Biochemist: The target is bacterioferritin from Myxococcia: MQPFQADHDSIDRNARQNLAKGAVTAGNDADVAEVIDALNHALATELVCELRYRAHYHAADDEGELNVAGEFLEHAQQERAHGEKLAARIAQLGGQPDFNPSTLLERSHADYTKPGSIDKMLEDNLVAERQAIQVYTKLIRWLGDHDPTSRRLIEEILEQEEEHADDLAGLRKRLSTRSRGNGV

The starting minibinder is: MESEEEKLKRVAKEAGFDSFEDLIDYIKSLPKDDEGEDLQRAFLKYVRVFYSGGFSERGMVRFLRRLKR

This is the structural model for those sequences.
Amino acid sequence: MQPFQADHDSIDRNARQNLAKGAVTAGNDADVAEVIDALNHALATELVCELRYRAHYHAADDEGELNVAGEFLEHAQQERAHGEKLAARIAQLGGQPDFNPSTLLERSHADYTKPGSIDKMLEDNLVAERQAIQVYTKLIRWLGDHDPTSRRLIEEILEQEEEHADDLAGLRKRLSTRSRGNGV
Amino acid sequence: MESEEEKLKRVAKEAGFDSFEDLIDYIKSLPKDDEGEDLQRAFLKYVRVFYSGGFSERGMVRFLRRLKR
């Protein structure tokens, strides 16, 4: 393994150029415009997921399924937190976070579905989580080592989306083993 | 001015618990069956979201009232 070496003269010269770009330095060799676009699609995905979980929370709560409702409520808040982090990174890269509701569903990688039965909502949310997981896995690979900060952010989000999927799968299994209504 | 903990204590009283300690004692006293475990899991989730600012006081009062049946 070769020793780490930095070229001070090149680093200093690049640090003095383009100061208005702030945190975006020559060390980031991604196409920043393409990164901003990808992050805006992730932002839309998180916003759609938050809205879906909030709608499903109310439906589960109305049915008295407090543990399921609590799960949807907790997931909704976490999706909101993901959205805030994405928006902050987009702005840091010099982009504008896109909160336009008229194009939100079109930009999202994950589905929105209206509330249904408890079983249907658990399935729908798990499908949407699995959509987001697959896209974020590809996004991480696409980012590669070109924008490490954006990659780390998506990795953090992906970890939580996988936890969401695991939670939902566990709830589906637990509910499917209950004898509730089984004897008609 | 008012911390999230102070808000939860006030909400617990509004929901009909004599104190925050009474709420906690009630949660600890829940049966160990499936329903009791579900209620404990729900309580922890609602409190976590409430402390993060993601759940309203009115919603929390409604939830706590339903814990008591």

Structural biologist: All the structures and binding outcomes here are computer predictions, not measurements.

Biochemist: What do the binder substitutions D34→G and Y46→Q do?

Structural biologist: Predicted binding is much weaker. Binder Y46 lies against target Y57, G70 and L73, while D34 only grazes target R174. The variant has no reliable placement. Losing the aromatic ring is a plausible cause, though glycine could also loosen the binder's third helix.

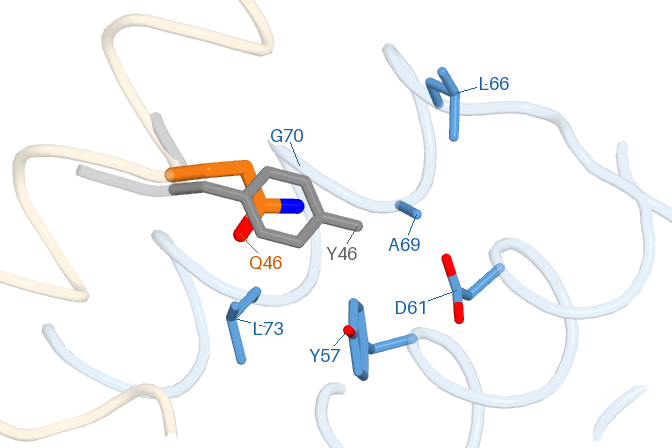
Y46→Q is shown with the old side chain gray, the new one orange, and target residues including Y57, G70 and L73 blue. In every panel, a dashed line is a polar contact in that particular model; the text counts only contacts that most of the models share.

Biochemist: And E2→P with F55→L?

Structural biologist: The modelled interaction is essentially unchanged, so the starting design remains the baseline. Position 2 makes no lasting contact either way. Leucine at 55 keeps target L73 but loses Y57, while binder Y46 gains a hydrogen bond to target D61, among other shifts that may compensate.

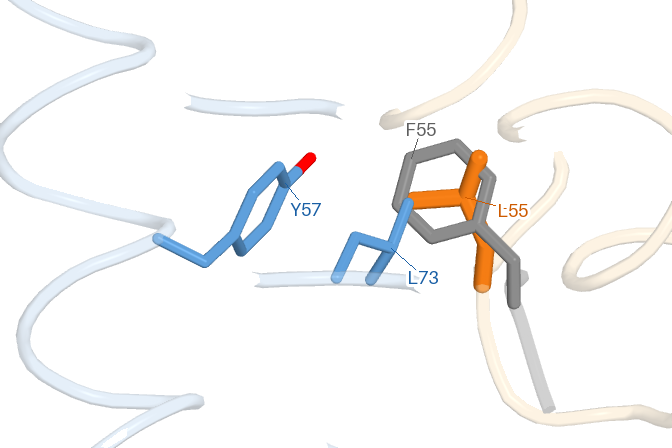
F55→L is shown beside target Y57 and L73.

Biochemist: What about Y46→R, R48→K and S52→K?

Structural biologist: That variant underperforms in silico. Position 46 trades its ring packing for a salt bridge to target D61 and a hydrogen bond to the target's L66 backbone. Binder K48 preserves the bridge to target E74, and K52 rests against target Q77 where serine made a hydrogen bond. The new polar contacts apparently don't repay what is lost.

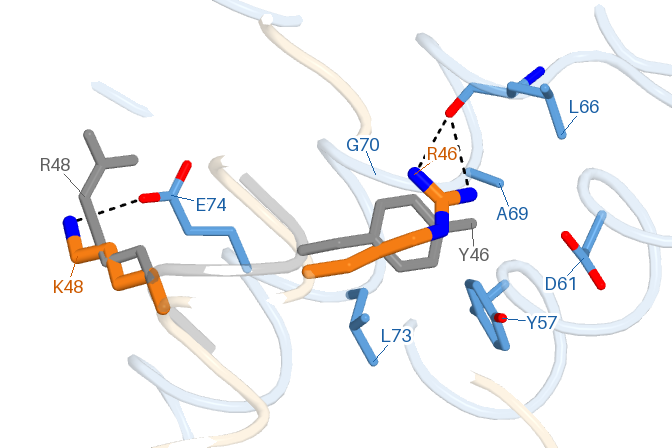
Y46→R and R48→K appear near target Y57, D61, L66 and E74.

Biochemist: How do A42→Y, F55→Y and R66→Y fare?

Structural biologist: The modelled interaction gets far weaker, with no dependable arrangement. In the baseline, binder A42 sits against target L66, F55 against target Y57 and L73, and R66 pairs with target D61. Tyrosine may be too bulky at 42, but this step cannot separate the three.

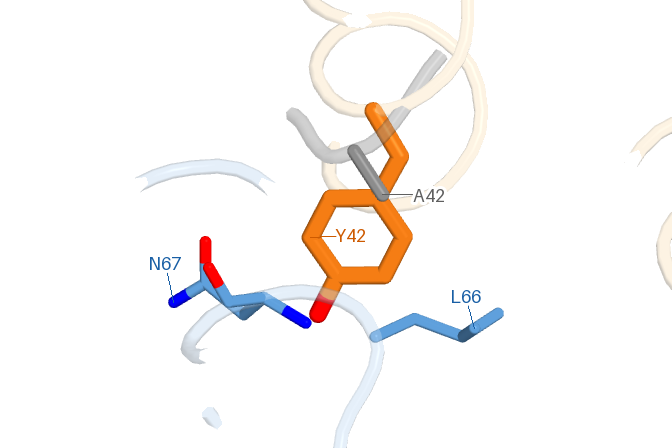
A42→Y is shown with target L66 and N67.

Biochemist: Next, D38→N, A42→K and R62→H?

Structural biologist: Predicted binding weakens sharply, and the new contacts are uncertain. Binder D38 normally forms salt bridges with target R174 and R178, and binder R62 with target D61 and D62. Largely neutral replacements would forfeit those, and lysine may crowd the alanine site.

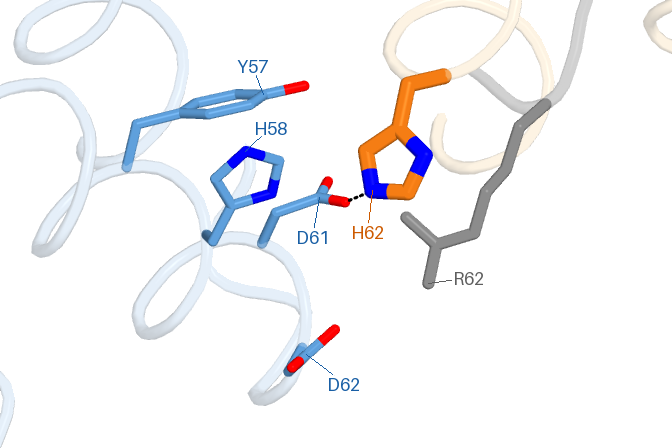
R62→H appears with target Y57, H58, D61 and D62.

Biochemist: What happens with D38→E, Y46→E and R66→K?

Structural biologist: It underperforms heavily in silico and finds no convincing position. Two substitutions preserve charge, so suspicion falls on glutamate at 46, which replaces a well-packed ring with an acid near target D61. That remains an inference.

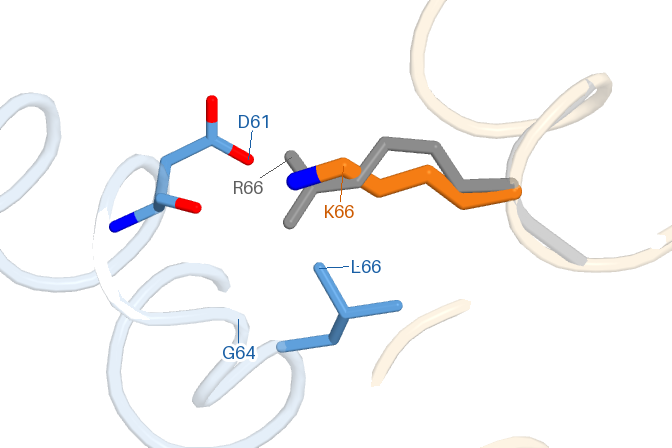
R66→K is laid onto the baseline's pose beside target D61, G64 and L66.

Biochemist: And R41→K with R66→A?

Structural biologist: Predicted binding holds about level, and the baseline stays. Binder R41 sits near the like-charged target R174, whereas lysine has no regular partner. Alanine at 66 gives up the bonds to target D61 but touches target L66, as binder L39 now does. Either those bonds are dispensable or gains offset losses.

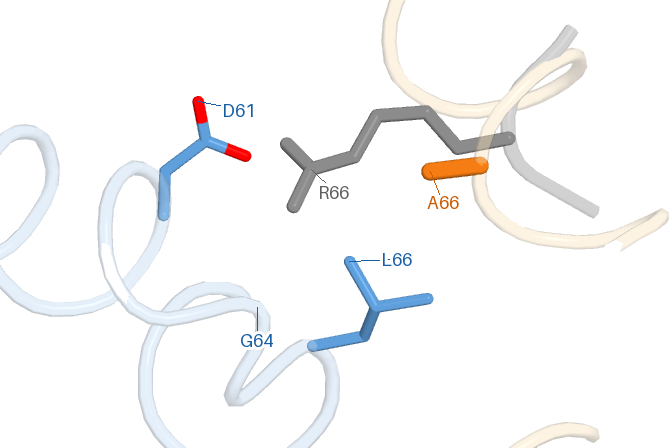
R66→A is shown near target D61, G64 and L66.

Biochemist: What about R48→V, F55→V and F63→V?

Structural biologist: The modelled interaction is much weaker, leaving no trustworthy geometry. The step removes the arginine paired with target E74 and the rings covering target Y57, L73 and L66. Valine is probably too short to replace them.

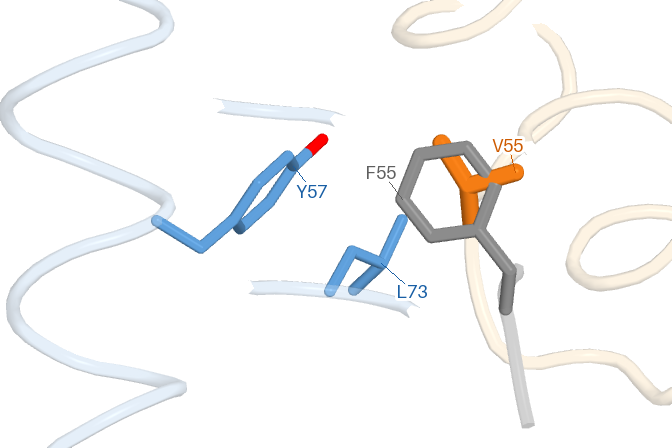
F55→V appears beside target Y57 and L73.

Biochemist: How about K45→L, G54→Y and R66→K?

Structural biologist: Predicted binding is far stronger, and this becomes the baseline. Leucine at 45 loses lysine's bonds to target N67 and E71 but still lies against target G70, E71 and E74. Where glycine only skims the surface, binder Y54 hydrogen-bonds to target E50 and spreads across target L73, A76, Q77 and R80. Binder K66 keeps the bonds to target D61 and adds contact with target L66. The tyrosine's added surface is an attractive explanation, though no variant isolates it.

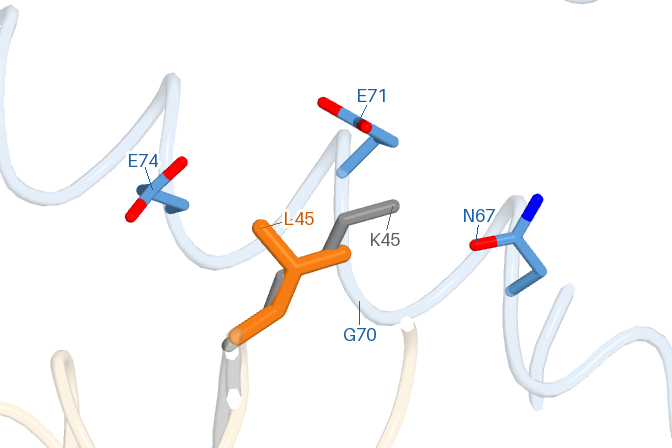
K45→L is shown with target N67, G70, E71 and E74.

Biochemist: From there, what do A42→R, R48→W and R62→K do?

Structural biologist: They underperform by a wide margin in silico, without a credible docked structure. Tryptophan cannot keep the salt bridge to target E74, arginine may not fit where alanine meets target L66, and lysine may reach target D61 and D62 less well.

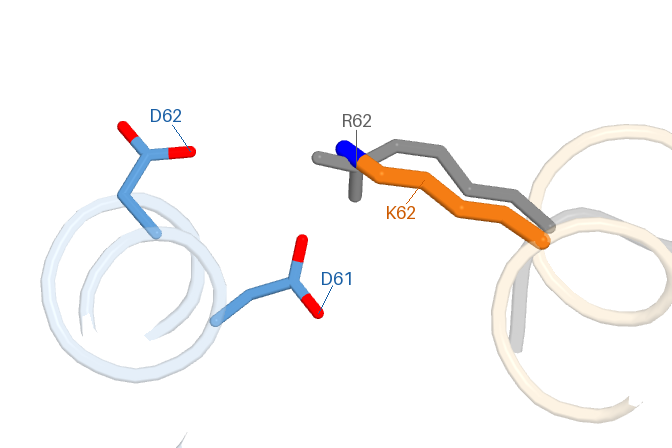
R62→K is overlaid on the baseline's pose near target D61 and D62.

Biochemist: And K32→D with D34→F?

Structural biologist: The modelled interaction gets stronger, so both are carried forward. Binder F34 retains the backbone hydrogen bond to target R174 and now lies against target R174 and R178. Aromatic rings pack well on arginine, which may explain the gain. Position 32 has no stable contact before or after, though its charge reversal could matter indirectly.

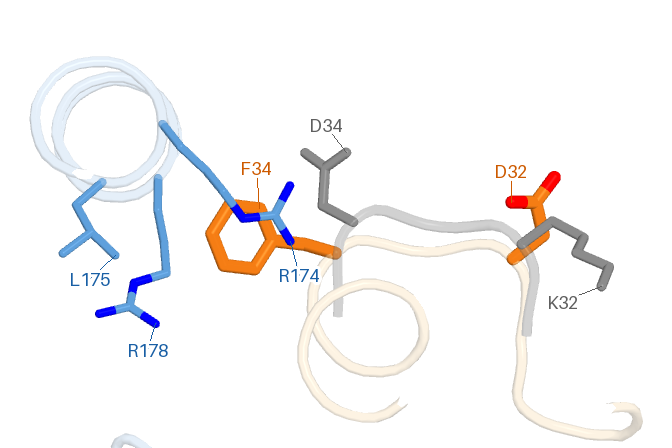
D34→F and K32→D appear with target R174, L175 and R178.

Biochemist: What comes of Y51→E and E57→A in the binder?

Structural biologist: Predicted binding is far weaker, and the binder cannot be placed reliably. Neither original residue consistently touches the target, so contacts don't explain this. The binder's own fold may be disturbed.

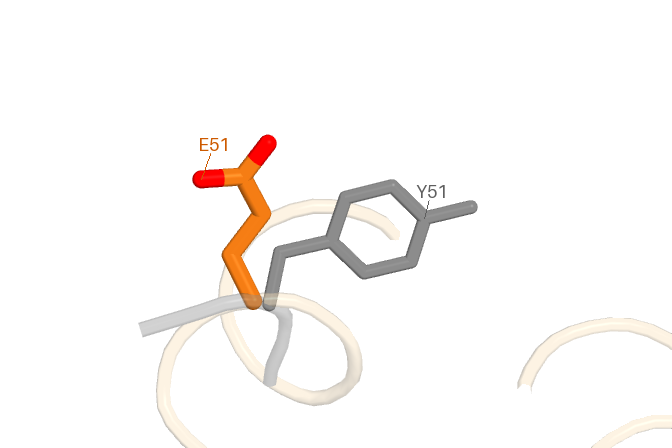
Y51→E is laid onto the baseline's pose, with no target residue close enough to draw.

Biochemist: What about S3→T and F55→L?

Structural biologist: The variant roughly matches the baseline in silico and isn't kept. Position 3 stays out of the interface. Leucine again holds target L73 without Y57, while binder E37 picks up packing against target R174.

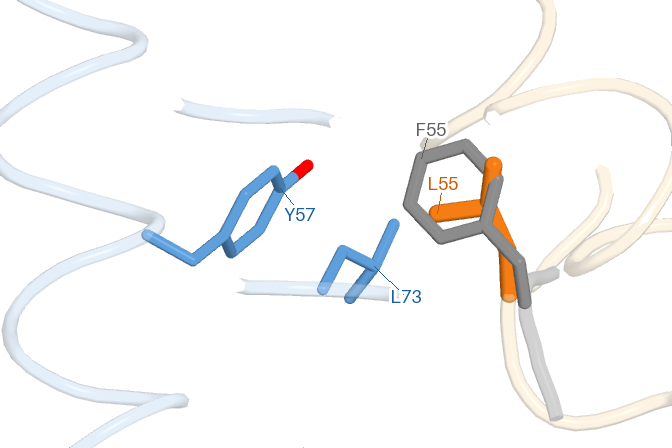
F55→L is drawn next to target Y57 and L73.

Biochemist: And E35→R paired with F55→L?

Structural biologist: Predicted binding hardly moves, and the baseline stands. Neither residue at 35 engages the target steadily. Leucine loses target Y57 as before, and binder Y46 gains a hydrogen bond to target D61. A ring seems optional at 55.

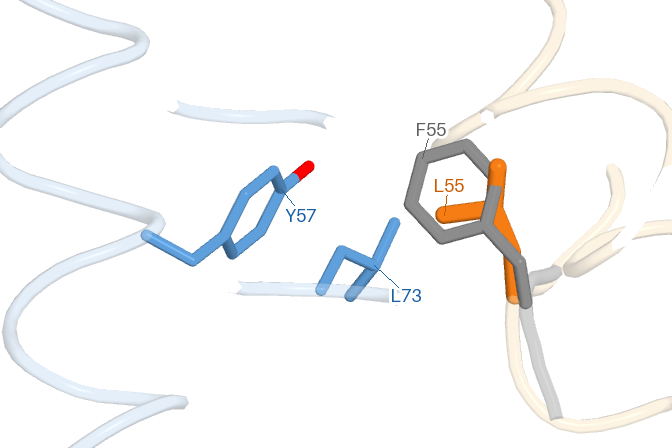
Target Y57 and L73 are shown alongside F55→L.

Biochemist: What do the reversions F34→D and K66→R do?

Structural biologist: The modelled interaction gets weaker. The hydrogen bonds and the bridge to target D61 survive, but position 34 stops packing on target R174 and R178, and position 66 leaves target L66. This suggests packing matters, without showing each site's share.

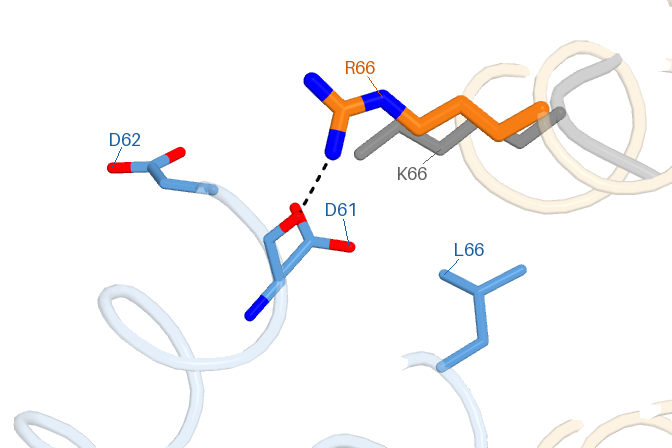
K66→R appears beside target D61, D62 and L66.

Biochemist: How do D38→N, Y46→W and F63→S fare?

Structural biologist: They underperform in silico. Binder N38 has a hydrogen bond to target R174 in place of a salt bridge. Tryptophan at 46 shifts from target Y57, G70 and L73 to target L66, which position 63 no longer covers. Binder S63 merely brushes target Y57, and F55 loses it, so the hydrophobic patch seems less well covered.

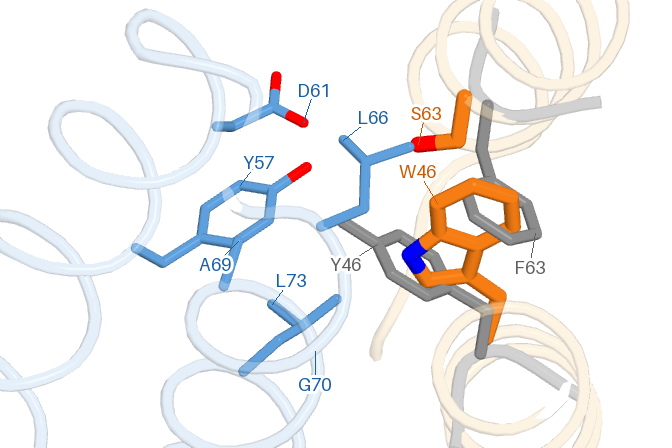
Y46→W and F63→S are shown with target Y57, L66, G70 and L73.

Biochemist: Which design comes out best overall?

Structural biologist: The one carrying K32→D, D34→F, K45→L, G54→Y and R66→K, with a confidently modelled interface and far stronger predicted binding than the start. Its sequence is: MESEEEKLKRVAKEAGFDSFEDLIDYIKSLPDDFEGEDLQRAFLLYVRVFYSGYFSERGMVRFLRKLKR

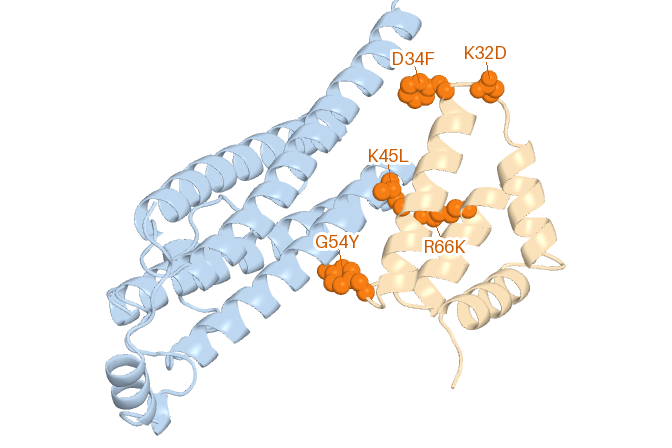
The whole final complex shows the target pale blue, the binder pale orange, and side chains that differ from the start as orange spheres.

Biochemist: So what does this target want from a binder?

Structural biologist: The predictions favor broad nonpolar and aromatic coverage of its helices. Binder L45, Y46 and V49 cover the stretch around target G70, L73 and E74, while a small A42 and an aromatic F63 meet target L66. Position 55 accepts phenylalanine or leucine. Binder Y54 extends coverage toward target E50 and R80, and binder F34 toward target R174 and R178.

Around that core, they favor complementary charges: an acid at 38 for target R174, and bases at 48 and 62 for target E74 and D61. Position 66 looks more tolerant, with lysine offering both a salt bridge and packing.

They argue against large residues at 42, replacing the binder's Y46, shrinking its F63, stripping those charge pairs, or changing its Y51 and E57 together. Because these substitutions come in groups, each single-position preference is an inference.